The target is a plasmid stabilization protein from Nocardiopsis.

Target sequence: MKRSITLDPRVREQLRALTPLVRVRAGDALLELAAADDPDELAIGHPEYPDDPYIRQLRGLGFVMTVLFYDHRVVALTVHTDG

Starting nanobody, numbered sequentially along the chain: QVQLQESGGGLVQPGGSLRLSCAASGDISSIFAVGWYRQSPGKQRELVATISTNGRTIHVYSVKGRFTISRENAKNAWYLQMNSLKPEDTGVYYCHALDLLEPDSWGQGTQVTVSS

Predicted structure:
Amino acid sequence: MKRSITLDPRVREQLRALTPLVRVRAGDALLELAAADDPDELAIGHPEYPDDPYIRQLRGLGFVMTVLFYDHRVVALTVHTDG
Amino acid sequence: QVQLQESGGGLVQPGGSLRLSCAASGDISSIFAVGWYRQSPGKQRELVATISTNGRTIHVYSVKGRFTISRENAKNAWYLQMNSLKPEDTGVYYCHALDLLEPDSWGQGTQVTVSS
């Protein structure tokens, strides 16, 4: 893994509200993003903040997550169901 | 909360090998991933390797091919096998448990010194 992962306390509360299966999927997606050489394949620029170089949207089956993406760290800010 | 204890550090010559162990106590059912970090004198703590509960392993580029992270089946233990050790691998190695619901846990560290 090239980057450490930090979970904001609010995102932990949101993860608790997900089903166990979706929660694990969100965790796996974070690990994959943290290890990625090219994050653009996994996390797009956030639609609400298109000019921000750090805020990205990470999507998977059953969830949408907002992250801050840095050279050495990924910070999970929010996670919600995609329904 | 999970409590982590590292062991297996020591003094070793360049080219040598060490196997670090991380033993967990407490409720490990919510641990999502375990990682090894190292801190060299005067530097920030850096990630070395991570293994998830589904067995996915990730190693940083500088240790890829030399270090292997693993988990002992049916035990609360994770390992870092370190081969072909170099002086730049010297540092304190910390075990870290990522929990998706509870705050992260850190061990107290084990010293690895690579010197002739």

All structures, and all judgments of whether an edit strengthens, weakens or preserves binding, are computed rather than measured.

## Variant 1: position 98

Proline goes in place of the binder's Leu98, a CDR3 residue resting against target Leu7. The predicted binding verdict is strongly unfavorable, and the starting design remains the reference for comparison. No reliable pose emerges; proline probably shortens the hydrophobic reach and constrains the backbone.

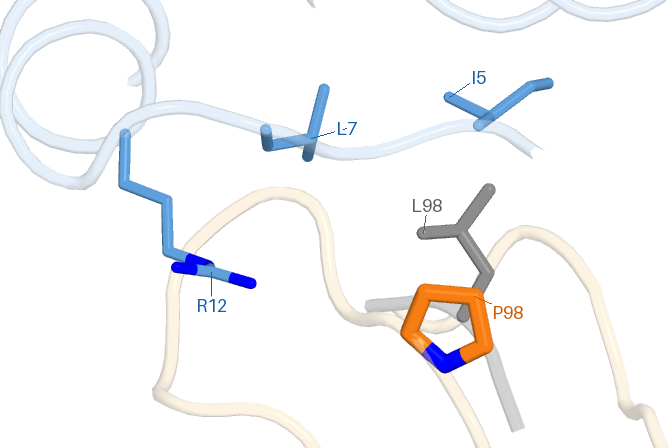
Proline in place of Leu98 near target Ile5, Leu7 and Arg12, with the old side chain gray, the new one orange and target residues blue. These views use one predicted model apiece and draw its polar contacts as dashes; only those that persist from model to model count as bonds in the text.

## Variant 2: position 32

Glutamate goes in place of CDR1's Phe32, which lies against target Gly27, Asp28 and Leu31. Once this edit is made, the binder is predicted to grip far more loosely than the reference. Its placement is uncertain, but a negative charge likely suits neither hydrophobic Leu31 nor acidic Asp28.

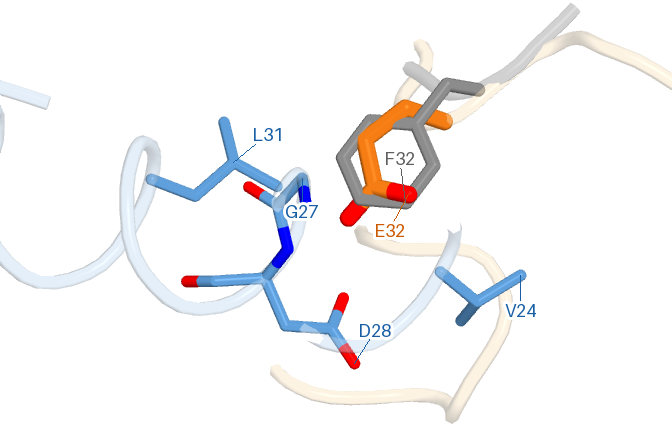
Glutamate in place of Phe32, with target Val24, Gly27, Asp28 and Leu31.

## Variant 3: position 100

Aspartate goes in place of CDR3's Leu100, which contacts target Leu15, Arg23 and Gly27. Predicted binding suffers badly, and no dependable pose is found. Despite the nearby arginine, this site appears to need nonpolar packing that a short, charged side chain cannot supply.

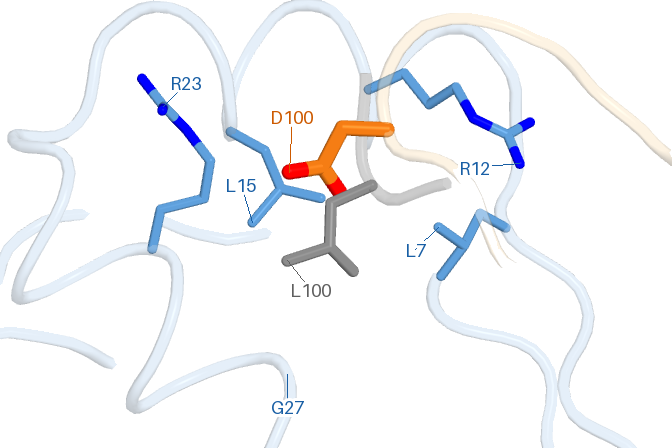
Aspartate in place of Leu100, overlaid on the reference pose, with target Leu7, Arg12, Leu15, Arg23 and Gly27.

## Variant 4: position 56

Valine goes in place of CDR2's Arg56, which forms a salt bridge with target Glu32. The modelling suggests a less potent binder than the reference. The pose is unresolved, but valine gives up the charge pair and is probably too small to compensate through packing.

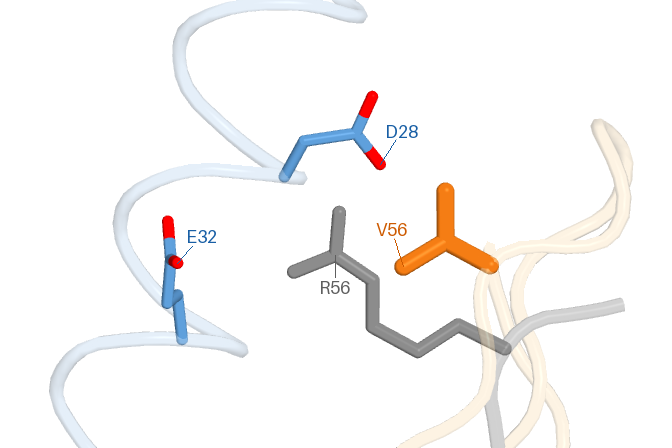
Valine in place of Arg56, with target Asp28 and Glu32.

## Variant 5: positions 56 and 103

Tyrosine goes in place of the binder's Arg56, the partner of target Glu32, and glycine in place of CDR3's Pro103, which grazes target Arg12. With both included, the binder is expected to underperform the reference. No clear pose results; the missing salt bridge or a floppier CDR3 could be responsible.

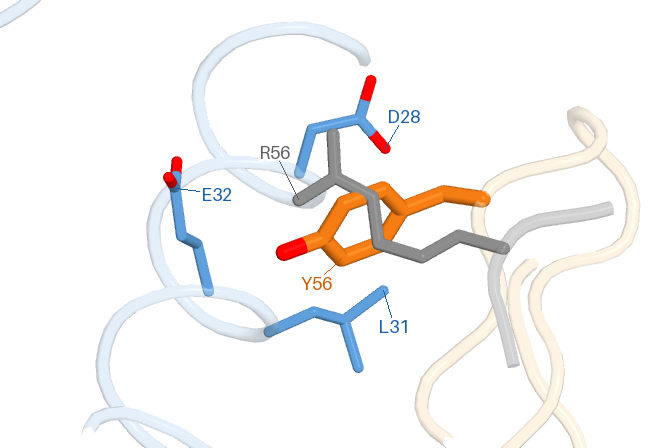
Tyrosine in place of Arg56, with target Asp28, Leu31 and Glu32.

## Variant 6: position 58

Histidine goes in place of CDR2's Ile58, which sits against target Ala35. With this edit present, the binder's predicted hold tightens, and the variant becomes the reference.

His58 and framework Leu47 now both contact target Lys2, while the binder's Phe32 leaves target Asp28 and its Leu98 leaves target Leu7. A flat, polar ring may suit the target's N-terminal segment better than isoleucine does.

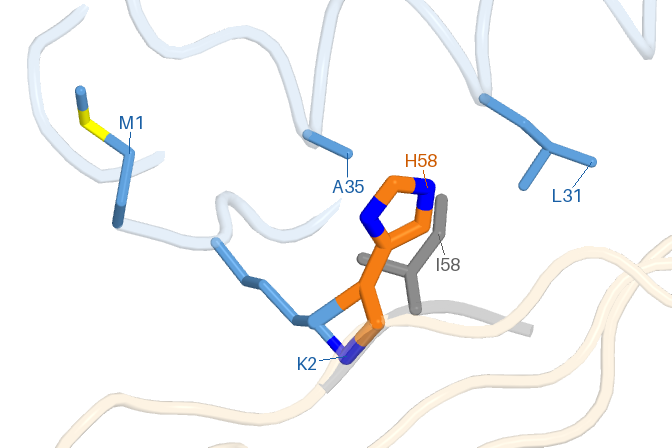
Histidine in place of Ile58, with target Met1, Lys2, Leu31 and Ala35.

## Variant 7: position 98

Isoleucine goes in place of the binder's Leu98, which now rests on target Ile5. The computed verdict on binding is strongly unfavorable. Ile98 only brushes target Ile5, Leu7 and Leu31. Since the two residues are isomers, shape likely matters: branching next to the backbone seems to prevent close packing.

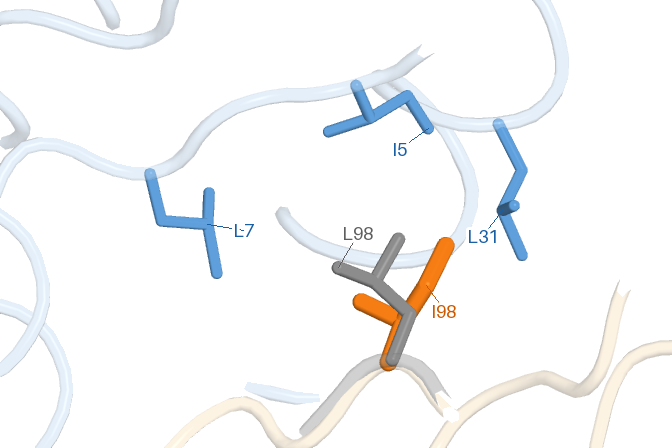
Isoleucine in place of Leu98, with target Ile5, Leu7 and Leu31.

## Variant 8: positions 59 and 103

Glutamine goes in place of CDR2's His59, which has no lasting target contact, and tyrosine in place of the binder's Pro103, which grazes target Arg12. The binder is then predicted to grip more loosely than the reference. Neither new residue adds a contact, and framework Leu47 loses target Lys2. The contacts do not show which edit is responsible.

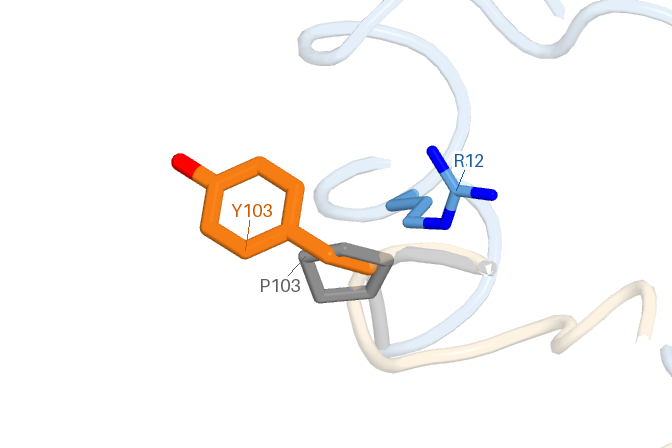
Tyrosine in place of Pro103, with target Arg12.

## Variant 9: positions 52, 56 and 100

Tyrosine goes in place of CDR2's Ser52, tryptophan in place of Arg56, and methionine in place of Leu100. On the target, the old residues respectively skim Leu31, pair with Glu32, and contact Leu15 and Arg23. Predicted binding improves, and all three edits enter the reference.

The pose shifts. Tyr52 packs against target Met1, Ile5 and Leu31 and hydrogen-bonds to the Ile5 backbone. Trp56 covers target Met1, Leu31, Glu32 and Ala35, while Met100 keeps leucine's partners. The binder's Phe32 gains target Ile5, its Asn54 gains target Leu31, and its Thr57 forms a backbone-to-backbone hydrogen bond with target Met1. Binder Ala33 loses target Leu31, and binder Leu47 and His58 lose target Lys2.

Broad aromatic packing between the target's strand and helix plausibly outweighs the lost salt bridge, though no single edit can be credited.

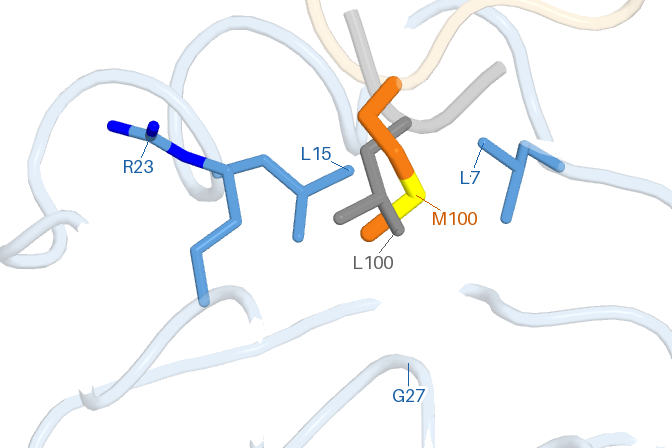
Methionine in place of Leu100, with target Leu7, Leu15, Arg23 and Gly27.

## Variant 10: position 101

Glutamine goes in place of CDR3's Leu101, which contacts target Leu15, Arg16 and Arg23 and hydrogen-bonds to Arg16 through its backbone. The modelled binder is less potent than the reference. Gln101 keeps both arginine contacts and adds a hydrogen bond to Arg23, but loses Leu15. That hydrophobic contact appears to be worth more than the new bond.

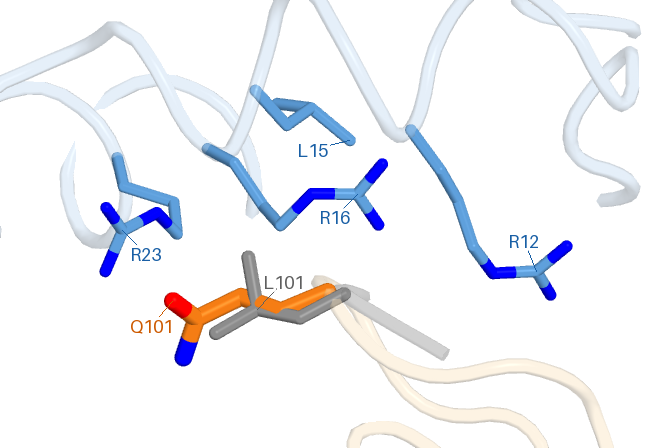
Glutamine in place of Leu101, with target Arg12, Leu15, Arg16 and Arg23.

## Variant 11: positions 54, 57 and 102

Valine goes in place of the binder's Asn54, methionine in place of Thr57, and tyrosine in place of CDR3's Glu102. Asn54 contacts target Leu31, while the backbones of Thr57 and Glu102 hydrogen-bond to target Met1 and Arg12, respectively. With these edits, the binder is expected to fall far short of the reference. Without a trustworthy pose, the cause cannot be assigned.

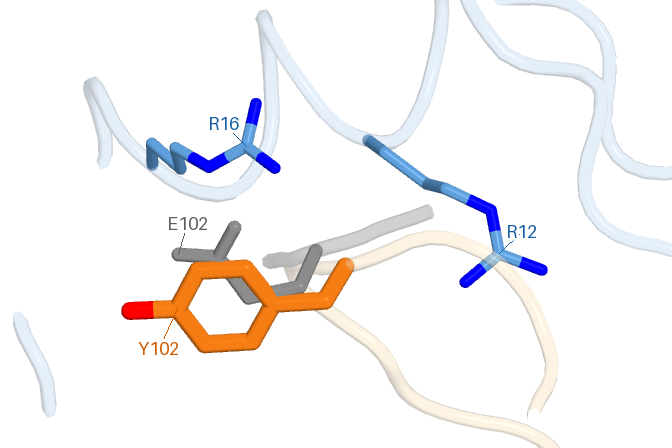
Tyrosine in place of Glu102, with target Arg12 and Arg16.

## Variant 12: positions 52, 100 and 102

Leucine goes in place of both the binder's Tyr52 and its Met100, and phenylalanine in place of Glu102. On the target, Tyr52 engages Met1, Ile5 and Leu31, Met100 contacts Leu15 and Arg23, and the Glu102 backbone binds Arg12. The predicted hold loosens sharply, with no settled pose. Losing tyrosine's ring and hydrogen bond is one plausible cause, but an aromatic residue at 102 also features in variant 11.

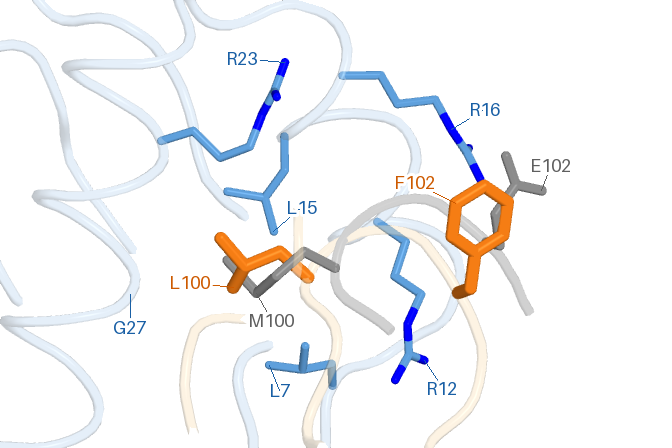
Leucine in place of Met100 and phenylalanine in place of Glu102, with target Leu7, Arg12, Leu15, Arg16, Arg23 and Gly27.

## Variant 13: position 98

Methionine goes in place of the binder's Leu98, which again lies against target Leu7. The predicted binding verdict is neutral, and the reference keeps leucine. Met98 preserves the Leu7 contact, probably because its flexible, nonpolar chain fits the same space.

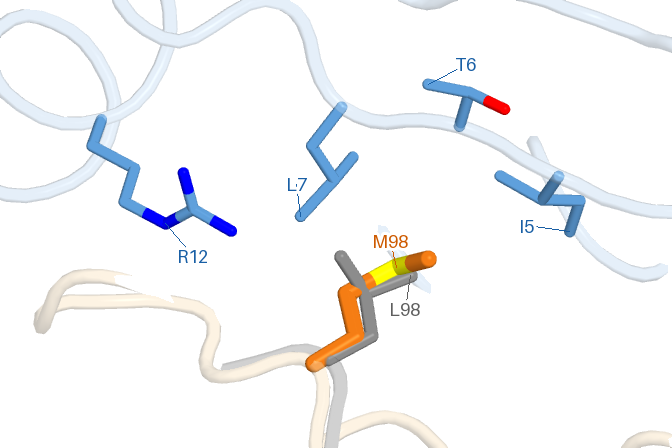
Methionine in place of Leu98, with target Ile5, Thr6, Leu7 and Arg12.

## Variant 14: positions 58 and 102

Tyrosine goes in place of the binder's His58, and methionine in place of Glu102. His58 contacts target Arg3 and Ser4 and hydrogen-bonds to the target's Met1 backbone; the Glu102 backbone binds target Arg12. The binder is then predicted to grip more tightly than the reference, and both edits are carried forward.

Tyr58 lies along target Lys2, Arg3 and Ser4, giving up the Met1 bond. Met102 retains the backbone bond to Arg12, which needs no acidic side chain. The larger ring may cover the target's N-terminal segment better, although the two edits are not tested separately.

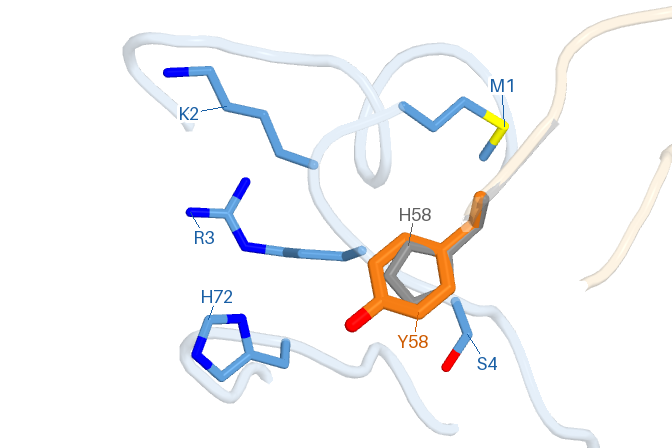
Tyrosine in place of His58, with target Met1, Lys2, Arg3, Ser4 and His72.

## Variant 15: position 101

Asparagine goes in place of the binder's Leu101, which touches target Leu15, Arg16 and Arg23. Computed binding suffers. Asn101 keeps the backbone bond to Arg16 but packs only against Arg23. As with glutamine, the polar side chain loses Leu15, suggesting that this position needs hydrophobic bulk.

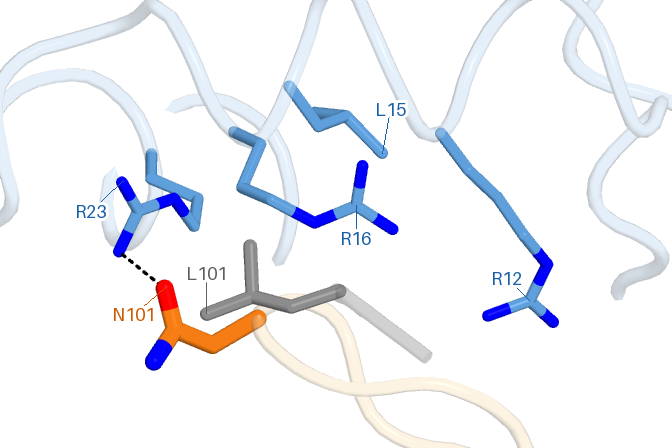
Asparagine in place of Leu101, with target Arg12, Leu15, Arg16 and Arg23.

## Variant 16: position 98

Tyrosine goes in place of the binder's Leu98, the neighbor of target Leu7. The modelling points to a much less potent binder than the reference. Tyr98 reaches target Thr6, Leu7 and Arg12, but the binder's Leu101 loses target Leu15. The ring may be too bulky, displacing the rest of CDR3.

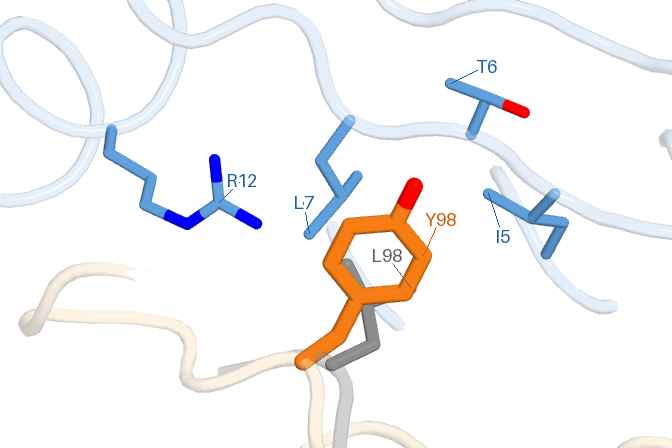
Tyrosine in place of Leu98, with target Ile5, Thr6, Leu7 and Arg12.

## Variant 17: positions 98, 101 and 102

Phenylalanine goes in place of the binder's Leu98, aspartate in place of Leu101, and isoleucine in place of Met102. On the target, the old residues respectively contact Leu7, pack against Leu15, Arg16 and Arg23, and bind Arg12 through the backbone. The binder is expected to underperform the reference by a wide margin, and its pose is undetermined. A ring at 98 and a polar residue at 101 both echo earlier losses, while isoleucine's role is unknown.

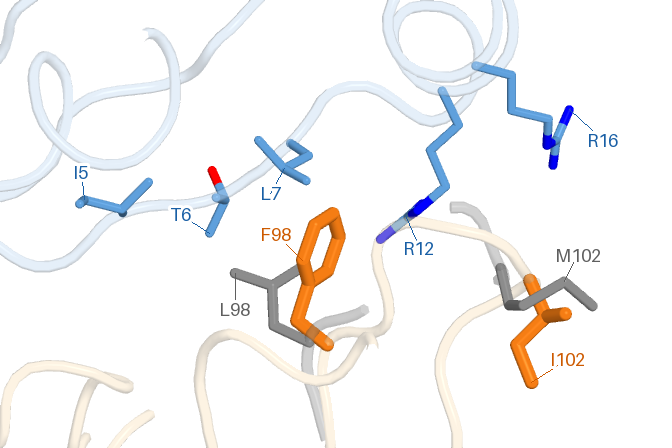
Phenylalanine in place of Leu98 and isoleucine in place of Met102, overlaid on the reference pose, with target Ile5, Thr6, Leu7, Arg12 and Arg16.

## What the target wants

The best design is variant 14, carrying Tyr52, Trp56, Tyr58, Met100 and Met102. It has a confidently modelled interface and is predicted to bind far better than the starting nanobody.

Final sequence: QVQLQESGGGLVQPGGSLRLSCAASGDISSIFAVGWYRQSPGKQRELVATIYTNGWTYHVYSVKGRFTISRENAKNAWYLQMNSLKPEDTGVYYCHALDMLMPDSWGQGTQVTVSS

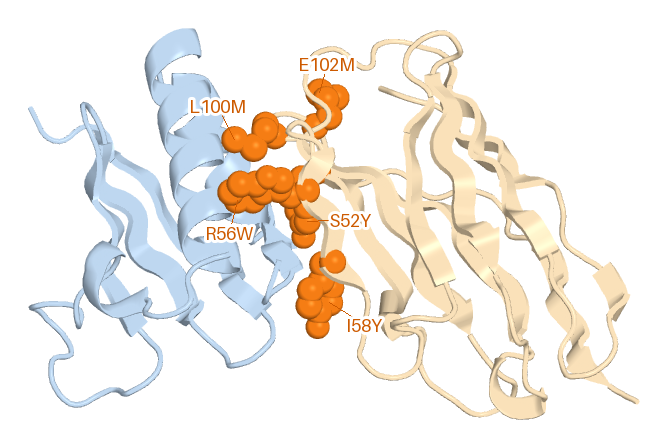
The final complex, with the target pale blue, the binder pale orange and side chains that differ from the start shown as orange spheres.

The predictions favor aromatic side chains around the target's N-terminal strand and the helix bearing Leu31. The binder's Phe32, Tyr52 and Trp56 share target Leu31, and its Tyr58 lies along target Lys2 to Ser4. The evidence for the three CDR2 rings comes from combined edits.

In CDR3, the predictions favor nonpolar, nonaromatic side chains: leucine or methionine at 98 against target Leu7, and methionine or leucine at 100 and leucine at 101 against target Leu15 and Arg23. Backbone hydrogen bonds from binder positions 57, 99, 101 and 102 anchor target Met1, Arg12 and Arg16, and binder Asp104 retains a salt bridge with target Arg12.

They disfavor acidic residues at binder positions 32 and 100, valine at 56, polar residues at 101, and proline, isoleucine or tyrosine at 98. Even beside the target's arginines, the predictions favor preserving close hydrophobic packing over adding a charge or a hydrogen bond.